Engineer: The target is guanosine-3',5'-bis(diphosphate) 3'-pyrophosphohydrolase MESH1 from Microbotryomycetes: MSLTADLPLTPITTDPSLTFQLLSTAHFAAVAHSQQRRKSPSSPAYVQHPLHVAALLASPASSLHPNPPVEVLQAAMLHDVIEDTETTVQELRERFGDVVTNIVLECSDDKSLSKEARKQAQIDHSPHKSDEAKHVKLADKLSNLTDLMSAKGRPAGWSVQRIQEYFVWSKRVTDSCKHVNPGLGEKLDEIYRSGTFELGGKTYKCHPDCE

The starting nanobody, numbered sequentially along the chain, is: QVQLVESGGGLVQAGGSLRLSCAASGRTSTINAMGWFRQAQGKEREFVATITWDDGETYYTNSVKGRFTISRDDATNTVYLQMNSLKPEDTAIYYCAAMVSAGGPRLGQAEWYAYWGQGTQVTVSS

Backbone model:
Amino acid sequence: MSLTADLPLTPITTDPSLTFQLLSTAHFAAVAHSQQRRKSPSSPAYVQHPLHVAALLASPASSLHPNPPVEVLQAAMLHDVIEDTETTVQELRERFGDVVTNIVLECSDDKSLSKEARKQAQIDHSPHKSDEAKHVKLADKLSNLTDLMSAKGRPAGWSVQRIQEYFVWSKRVTDSCKHVNPGLGEKLDEIYRSGTFELGGKTYKCHPDCE
Amino acid sequence: QVQLVESGGGLVQAGGSLRLSCAASGRTSTINAMGWFRQAQGKEREFVATITWDDGETYYTNSVKGRFTISRDDATNTVYLQMNSLKPEDTAIYYCAAMVSAGGPRLGQAEWYAYWGQGTQVTVSS
Repeated sequence: MSLTADLPLTPITTDPSLTFQLLSTAHFAAVAHSQQRRKSPSSPAYVQHPLHVAALLASPASSLHPNPPVEVLQAAMLHDVIEDTETTVQELRERFGDVVTNIVLECSDDKSLSKEARKQAQIDHSPHKSDEAKHVKLADKLSNLTDLMSAKGRPAGWSVQRIQEYFVWSKRVTDSCKHVNPGLGEKLDEIYRSGTFELGGKTYKCHPDCE
Repeated sequence: QVQLVESGGGLVQAGGSLRLSCAASGRTSTINAMGWFRQAQGKEREFVATITWDDGETYYTNSVKGRFTISRDDATNTVYLQMNSLKPEDTAIYYCAAMVSAGGPRLGQAEWYAYWGQGTQVTVSS
């Protein structure tokens, strides 16, 4: 019996700079969001969201699997840093280059508009986004919708109507993007078609008007 | 994925006029605004004018208001800068730029523009 066998470890056998790019991007996002929390009851770190968005894009459910472009994953991890943190566009370009930054800019709202106008602008602009930004948009919505479907992930105090309005709005944004990622598109369609959530001991349809 | 090509620069006497054009090609559907920046020798690039794609609103830096007019042709994805009453201080390389983010108060900030042309020289002699 050989007692010298070690447990096998899986070395990274592809471009080693890819590992550094992804981990350093995740670290940057975590630092940038360090003072920001999600609005669910346990107030977890905000960076959970952009990391989840990148993970969805890399997951087997995504049509980008198994070879998602590194720049799309980086943009997913960074997609809220301009909008939500003190990170400047110049800083982002210097650290991550123009390709990643331009995808992040496509994902950034006009802060001078009211909340309602920003939501309408997402609907109006989503058909015209680059394929890269459309991937990020799909994963972003899927991450947020998944949170809304559970009491653990849902912001405190939302009414059934407010929750359902979010799903209705989200479908209007994602319908024009689904063609770039049929895998994530099908996940979203399953939620819109047949997804439910529980609130106050009762079960409700996520999207009230879908079959 | 957007390419911008400027034309129309040149040498002109003070008080004269020039018309710059910038043709966009490639993934032009992503464009939310197009405009012009300029850079004089030894100075920082500065905002000149921008027009938004959705509603056609125009924005100008103060030193060119009343003298410069920005316009667009949707059919050709081209913007124009009509420059009248030119002054020696207008001498610069003029760059066309395109924004892909939702616009807002950042229209005058160069770092928010995703695509840039190569520039065209405008020289105004006294």

Analyst: All structures and outcomes here come from computed predictions, not measurements.

Engineer: Is the E111P variant predicted to bind worse than the starting design?

Analyst: No, it's predicted to bind better. In the binder's CDR3, Glu111 rests against target Val89 and hydrogen-bonds through its backbone to target Arg93. Proline keeps both contacts and adds target Gln90. Its ring may suit this helical surface while stiffening the loop. This variant becomes the parent.

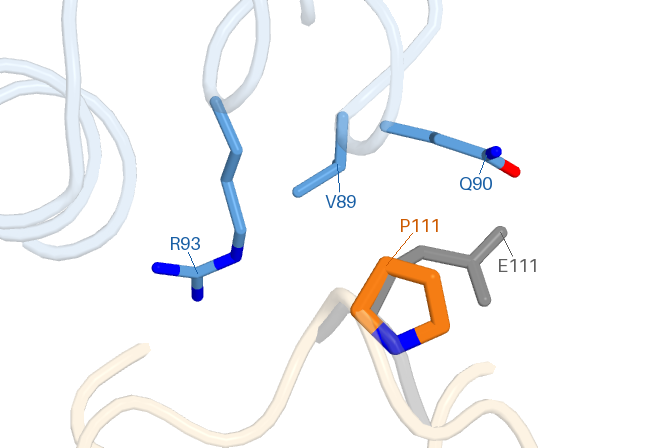
E111P beside target Val89, Gln90 and Arg93, with the old side chain gray, the new one orange and target residues blue. The close-ups each come from a single predicted structure, whose polar contacts are dashed; some don't hold up in repeat predictions, and the text doesn't count them.

Engineer: Do S29T and Y113R together give a predicted gain in affinity?

Analyst: No, predicted affinity falls sharply. In the parent, CDR1 Ser29 touches target His128 and hydrogen-bonds to its backbone, while the backbone of CDR3 Tyr113 bonds to target Arg93. The variant has no reliable placement on the target, and neither replacement can be blamed alone. Both are dropped.

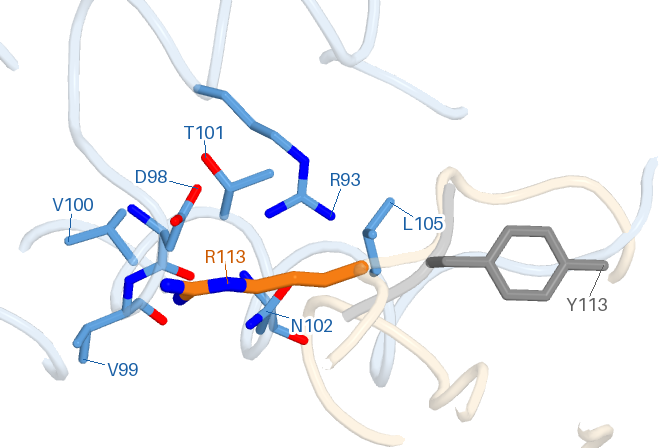
Y113R, with the variant laid onto the parent's pose, near target Arg93, Asn102 and Leu105.

Engineer: What would you expect from R27N?

Analyst: Expect weaker binding. Arg27 in CDR1 forms a salt bridge with target Glu132, whereas the shorter, neutral asparagine only grazes target Ser130. Losing the charge pair probably explains the decline, and Arg27 stays.

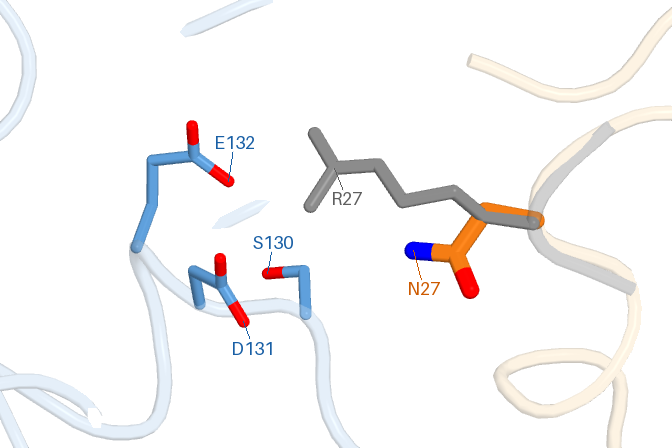
R27N beside target Ser130, Asp131 and Glu132.

Engineer: So if I introduce P111N, does predicted binding go down?

Analyst: Yes, it's predicted to drop steeply. The parent's Pro111 contacts target Val89, Gln90 and Arg93, but with asparagine no trustworthy complex emerges. A more flexible, polar residue may give up both the ring's packing and its restraint on CDR3. Proline stays.

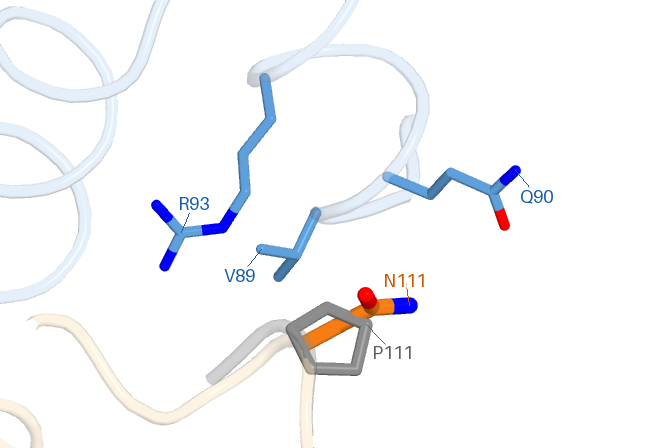
P111N beside target Val89, Gln90 and Arg93.

Engineer: After P105G, is the nanobody expected to bind more or less avidly?

Analyst: Apparently neither; predicted binding looks unchanged. Pro105 in CDR3 lies against target Ser112, while glycine just brushes target Asp110. This proline's contact seems to contribute little, but removing it brings no clear gain, so the parent stands.

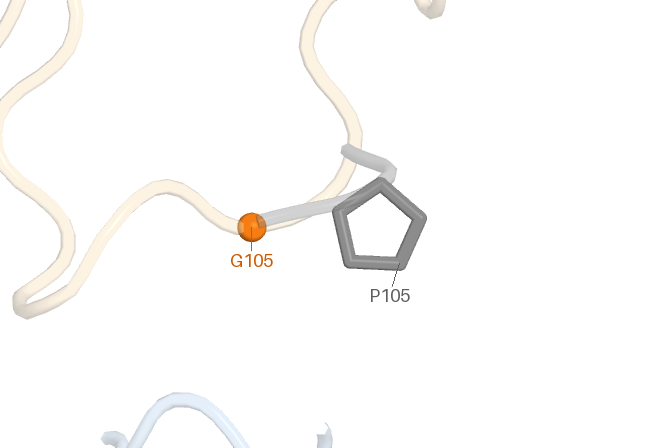
P105G, with the parent laid onto the new pose and no target residue close enough to draw.

Engineer: Is modelled binding impaired by V100F with P111E?

Analyst: Yes, it's predicted to be severely impaired. In the parent's CDR3, Val100 meets target Glu106 and Pro111 meets target Val89, Gln90 and Arg93. The variant can't be placed with confidence. Since the starting design forms an interface with Glu111, crowding by phenylalanine plausibly adds to the cost of losing proline. Neither replacement is kept.

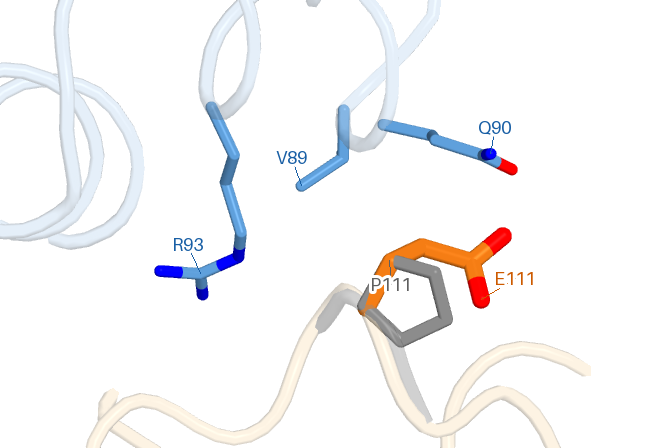
P111E, with the variant laid onto the parent's pose, beside target Val89, Gln90 and Arg93.

Engineer: Is the S29D variant predicted to bind worse than the parent?

Analyst: Yes, the prediction is worse. Binder Ser29 hydrogen-bonds to the backbone of target His128, whereas aspartate only skims that residue and target Pro127. Binder Arg27 gains bonds to target Lys129 and Asp131, but binder Thr30 loses target Ser130. That rearrangement apparently doesn't repay the losses, so serine stays.

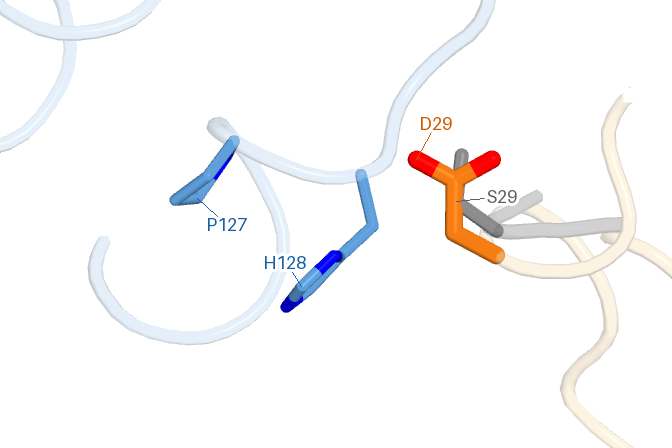
S29D beside target Pro127 and His128.

Engineer: Is A114V a gain-of-affinity replacement in the predictions?

Analyst: No, it greatly reduces predicted affinity. Ala114 in CDR3 sits against target Asn102 and hydrogen-bonds to it through the backbone. Valine leaves no dependable binding geometry, perhaps because its larger side chain prevents that close approach. Alanine is retained.

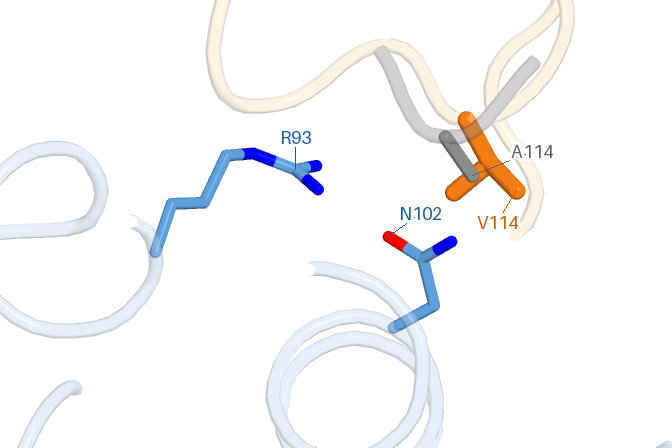
A114V beside target Arg93 and Asn102.

Engineer: What would you expect if W53R and D54Y were applied together?

Analyst: Expect stronger binding, probably. In CDR2, Trp53 has no consistent target contact, and arginine there lightly touches target His128. Binder Asp54 only grazes target His125, whereas tyrosine packs against it. An aromatic ring may suit the histidine, but this variant can't separate the two contributions. Both enter the parent.

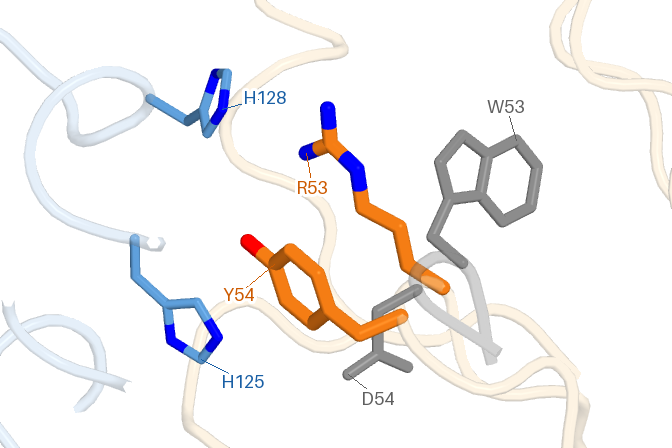
W53R and D54Y beside target His125 and His128.

Engineer: If I introduce S101F, does predicted binding go down?

Analyst: No, it's predicted to go up. Ser101 in CDR3 contacts target Leu105, while phenylalanine lies along the target loop at Ser108, Asp109 and Asp110. Binder Ala102 shifts from target Asp110 to His125, and binder Arg106 trades a hydrogen bond with target Asp109's backbone for a salt bridge with Asp110. The ring seems to add packing and reposition its neighbours. Phe101 is carried forward.

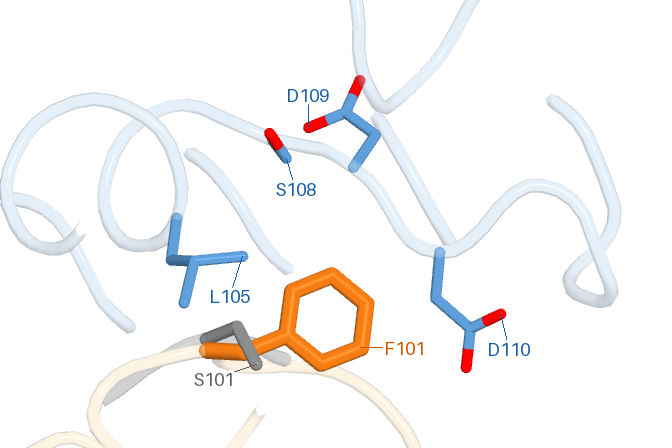
S101F beside target Leu105, Ser108, Asp109 and Asp110.

Engineer: Is computed binding impaired by Y113Q?

Analyst: Yes, computed binding suffers badly. Binder Tyr113 hydrogen-bonds to target Arg93, and the glutamine variant has no credible docked arrangement. That bond uses the backbone, so the contact alone doesn't explain the loss. The ring may support CDR3's shape, and it stays.

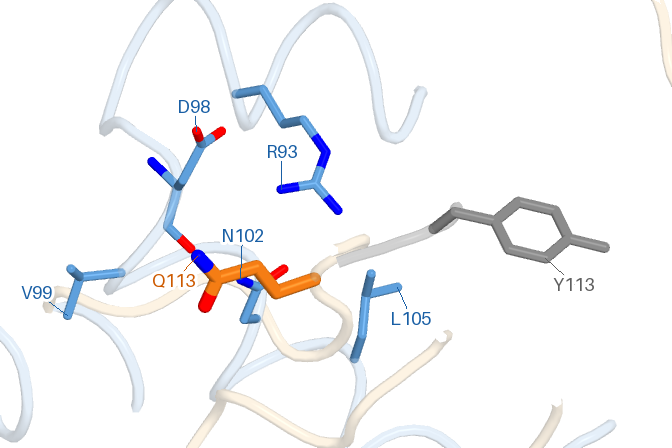
Y113Q, with the variant laid onto the parent's pose, near target Arg93, Asn102 and Leu105.

Engineer: After S29R, is binding expected to be more or less avid?

Analyst: Neither, it seems; the prediction is about the same. Binder Ser29 now only brushes target His128. Arginine packs there, bonds to target Lys129's backbone and forms a salt bridge with target Asp131, while binder Arg27 gains target Ser130. However, the new arginine nears the positive target Lys134, and binder Tyr54 loses His128. Gains and costs may cancel, and the parent is unchanged.

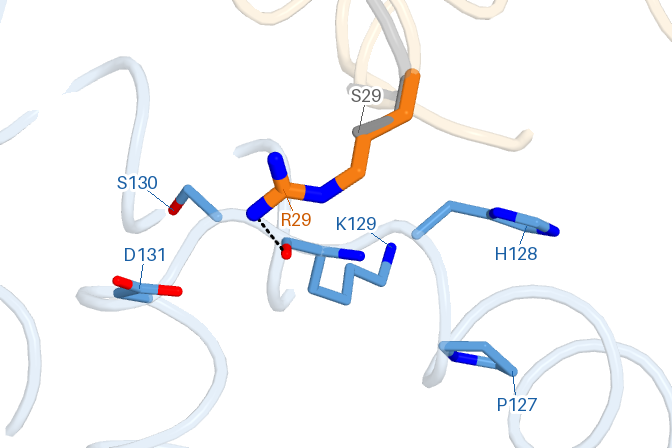
S29R beside target His128, Lys129 and Asp131.

Engineer: Is the G103T variant a worse predicted binder than the parent?

Analyst: Yes, it's predicted to be far worse. Gly103 in CDR3 only skims target Asp110. Threonine makes fuller contact, but that aspartate loses both its hydrogen bond with binder Gly104's backbone and its salt bridge with binder Arg106. Binder Ala102 also leaves target His125. A side chain here probably disturbs the loop's close fit, so glycine stays.

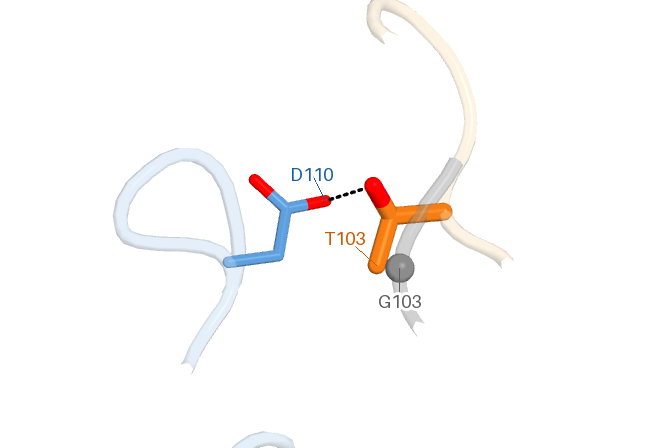
G103T beside target Asp110.

Engineer: Does combining S29R and Y54D raise predicted affinity?

Analyst: No, predicted affinity is essentially unchanged. Binder Arg29 makes fuller contact with target His128 than serine does, while binder Asp54 replaces tyrosine's packing against His125 and His128 with a hydrogen bond to His125. Binder Arg27 also reaches target Ser130, and binder Ala114 gains a backbone bond to target Asn102. With no net benefit, neither replacement is adopted.

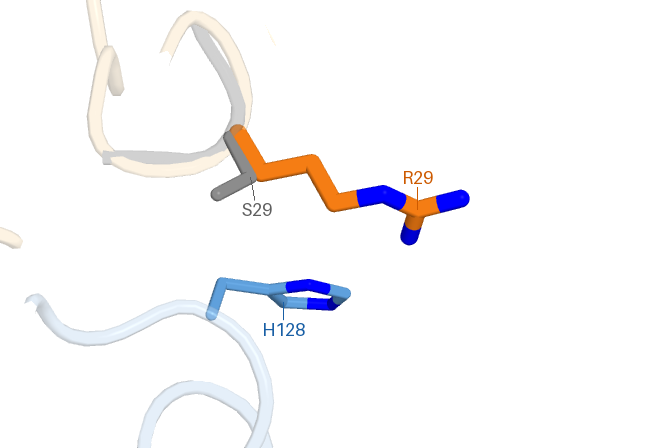
S29R beside target His128.

Engineer: What would you expect from N32R with F101A?

Analyst: Expect weaker binding. Asn32 in CDR1 hardly reaches target His125, whereas arginine packs against it and adds a hydrogen bond. In CDR3, alanine gives up phenylalanine's contacts with target Ser108, Asp109 and Asp110 and meets target Leu105 instead. Binder Ala102 moves from His125 back to Asp110, binder Arg106 loses its salt bridge, and binder Tyr54 loses target His128. Much of this reverses what S101F does, which suggests the missing ring matters, though arginine may share the blame. Both replacements are dropped.

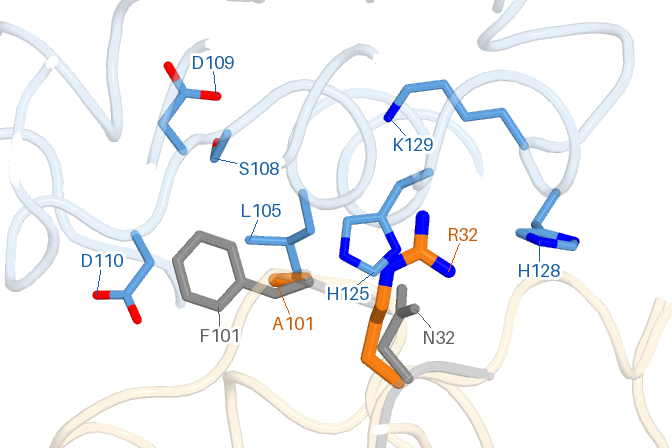
F101A and N32R near target Leu105, Ser108, Asp109, Asp110 and His125.

Engineer: So if I introduce Y54D alone, does predicted binding go down?

Analyst: No, it's predicted to hold steady. Tyr54 in CDR2 rests against target His125 and His128, while aspartate hydrogen-bonds to His125. Either interaction seems adequate in this parent, so tyrosine can't simply be credited with the earlier gain from W53R and D54Y; binder Arg53 may contribute. The parent keeps Tyr54.

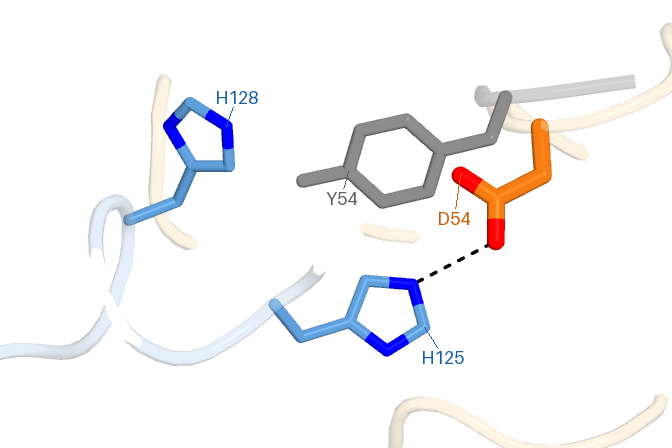
Y54D beside target His125 and His128.

Engineer: After A114E, is the nanobody expected to bind more or less avidly?

Analyst: Much less avidly, according to the prediction. Binder Ala114 lies against target Asn102, and with glutamate the nanobody finds no convincing position. Both a nonpolar valine and a charged glutamate fare badly here, which points to limited space. Alanine stays.

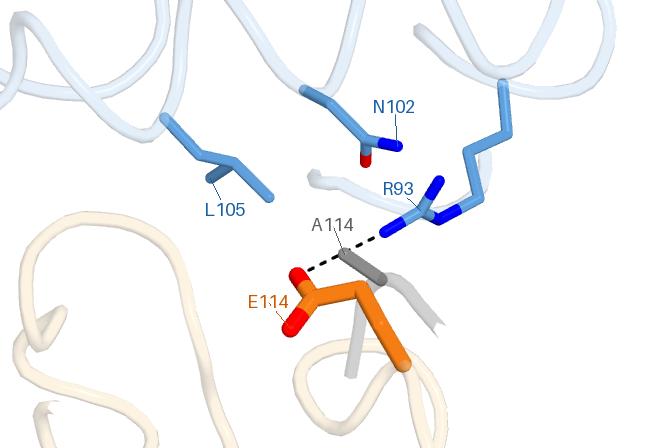
A114E near target Arg93, Asn102 and Leu105.

Engineer: Is modelled binding impaired by N32Y with G103R?

Analyst: Yes, modelled binding is heavily impaired. Tyrosine at CDR1 position 32 packs against target His125, which asparagine only grazes. In CDR3, arginine turns glycine's light touch on target Asp110 into packing against Asp109 and Asp110, plus a hydrogen bond to Asp109's backbone. Yet binder Ala102 loses His125 and binder Arg106 loses its salt bridge, just as with G103T. That makes position 103 the likelier cause, although the two replacements aren't separated. Neither is kept.

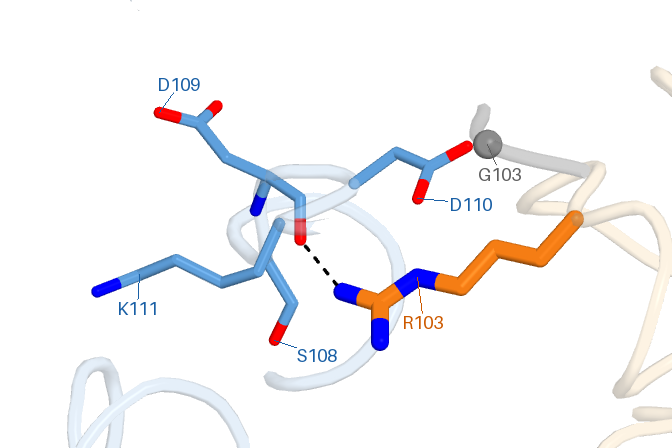
G103R beside target Ser108, Asp109, Asp110 and Lys111.

Engineer: Which design comes out best overall?

Analyst: The one carrying W53R, D54Y, S101F and E111P. It is predicted to bind far better than the starting design, with a confidently modelled interface. Its sequence is: QVQLVESGGGLVQAGGSLRLSCAASGRTSTINAMGWFRQAQGKEREFVATITRYDGETYYTNSVKGRFTISRDDATNTVYLQMNSLKPEDTAIYYCAAMVFAGGPRLGQAPWYAYWGQGTQVTVSS

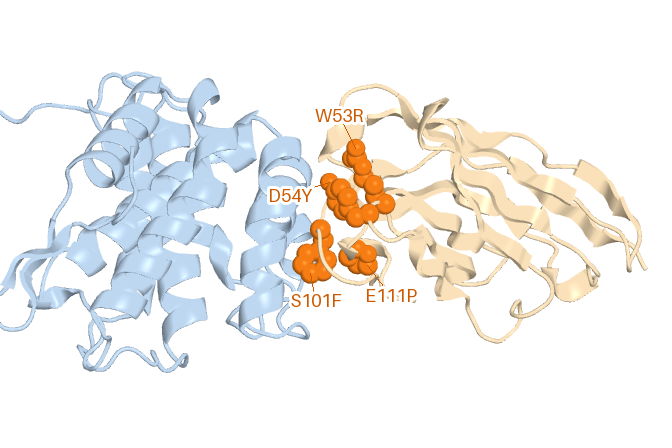
The whole final complex, with the target pale blue, the binder pale orange and the side chains that differ from the start as orange spheres.

Engineer: What does this target want from a binder?

Analyst: The predictions favor an interface carried mainly by CDR3. Against the target's helices, they prefer proline at binder position 111, beside target Val89 and Gln90, tyrosine at 113, with its backbone bonded to target Arg93, and a small alanine at 114, against target Asn102. Binder Trp112 covers the nonpolar target residues Ile82, Val89 and Leu105, though no variant tests it.

Along the target's acidic loop, they favor phenylalanine at binder position 101 and glycine at 103, an arrangement in which binder Gly104 and Arg106 both bond to target Asp110. In CDR1, they favor arginine at 27, paired with target Glu132. There is more freedom at binder position 54, which accepts tyrosine or aspartate, at 105, which accepts proline or glycine, and at 29, which accepts serine or arginine but fares worse with aspartate.

The predictions argue against enlarging binder residues 103 or 114, giving up Pro111 or Tyr113, or removing Arg27's charge. Bulk at binder position 100 is also suspect, though it appears only alongside another replacement. Extra contacts at one residue bring no predicted benefit here when they cost its neighbours their bonds to target Asp110.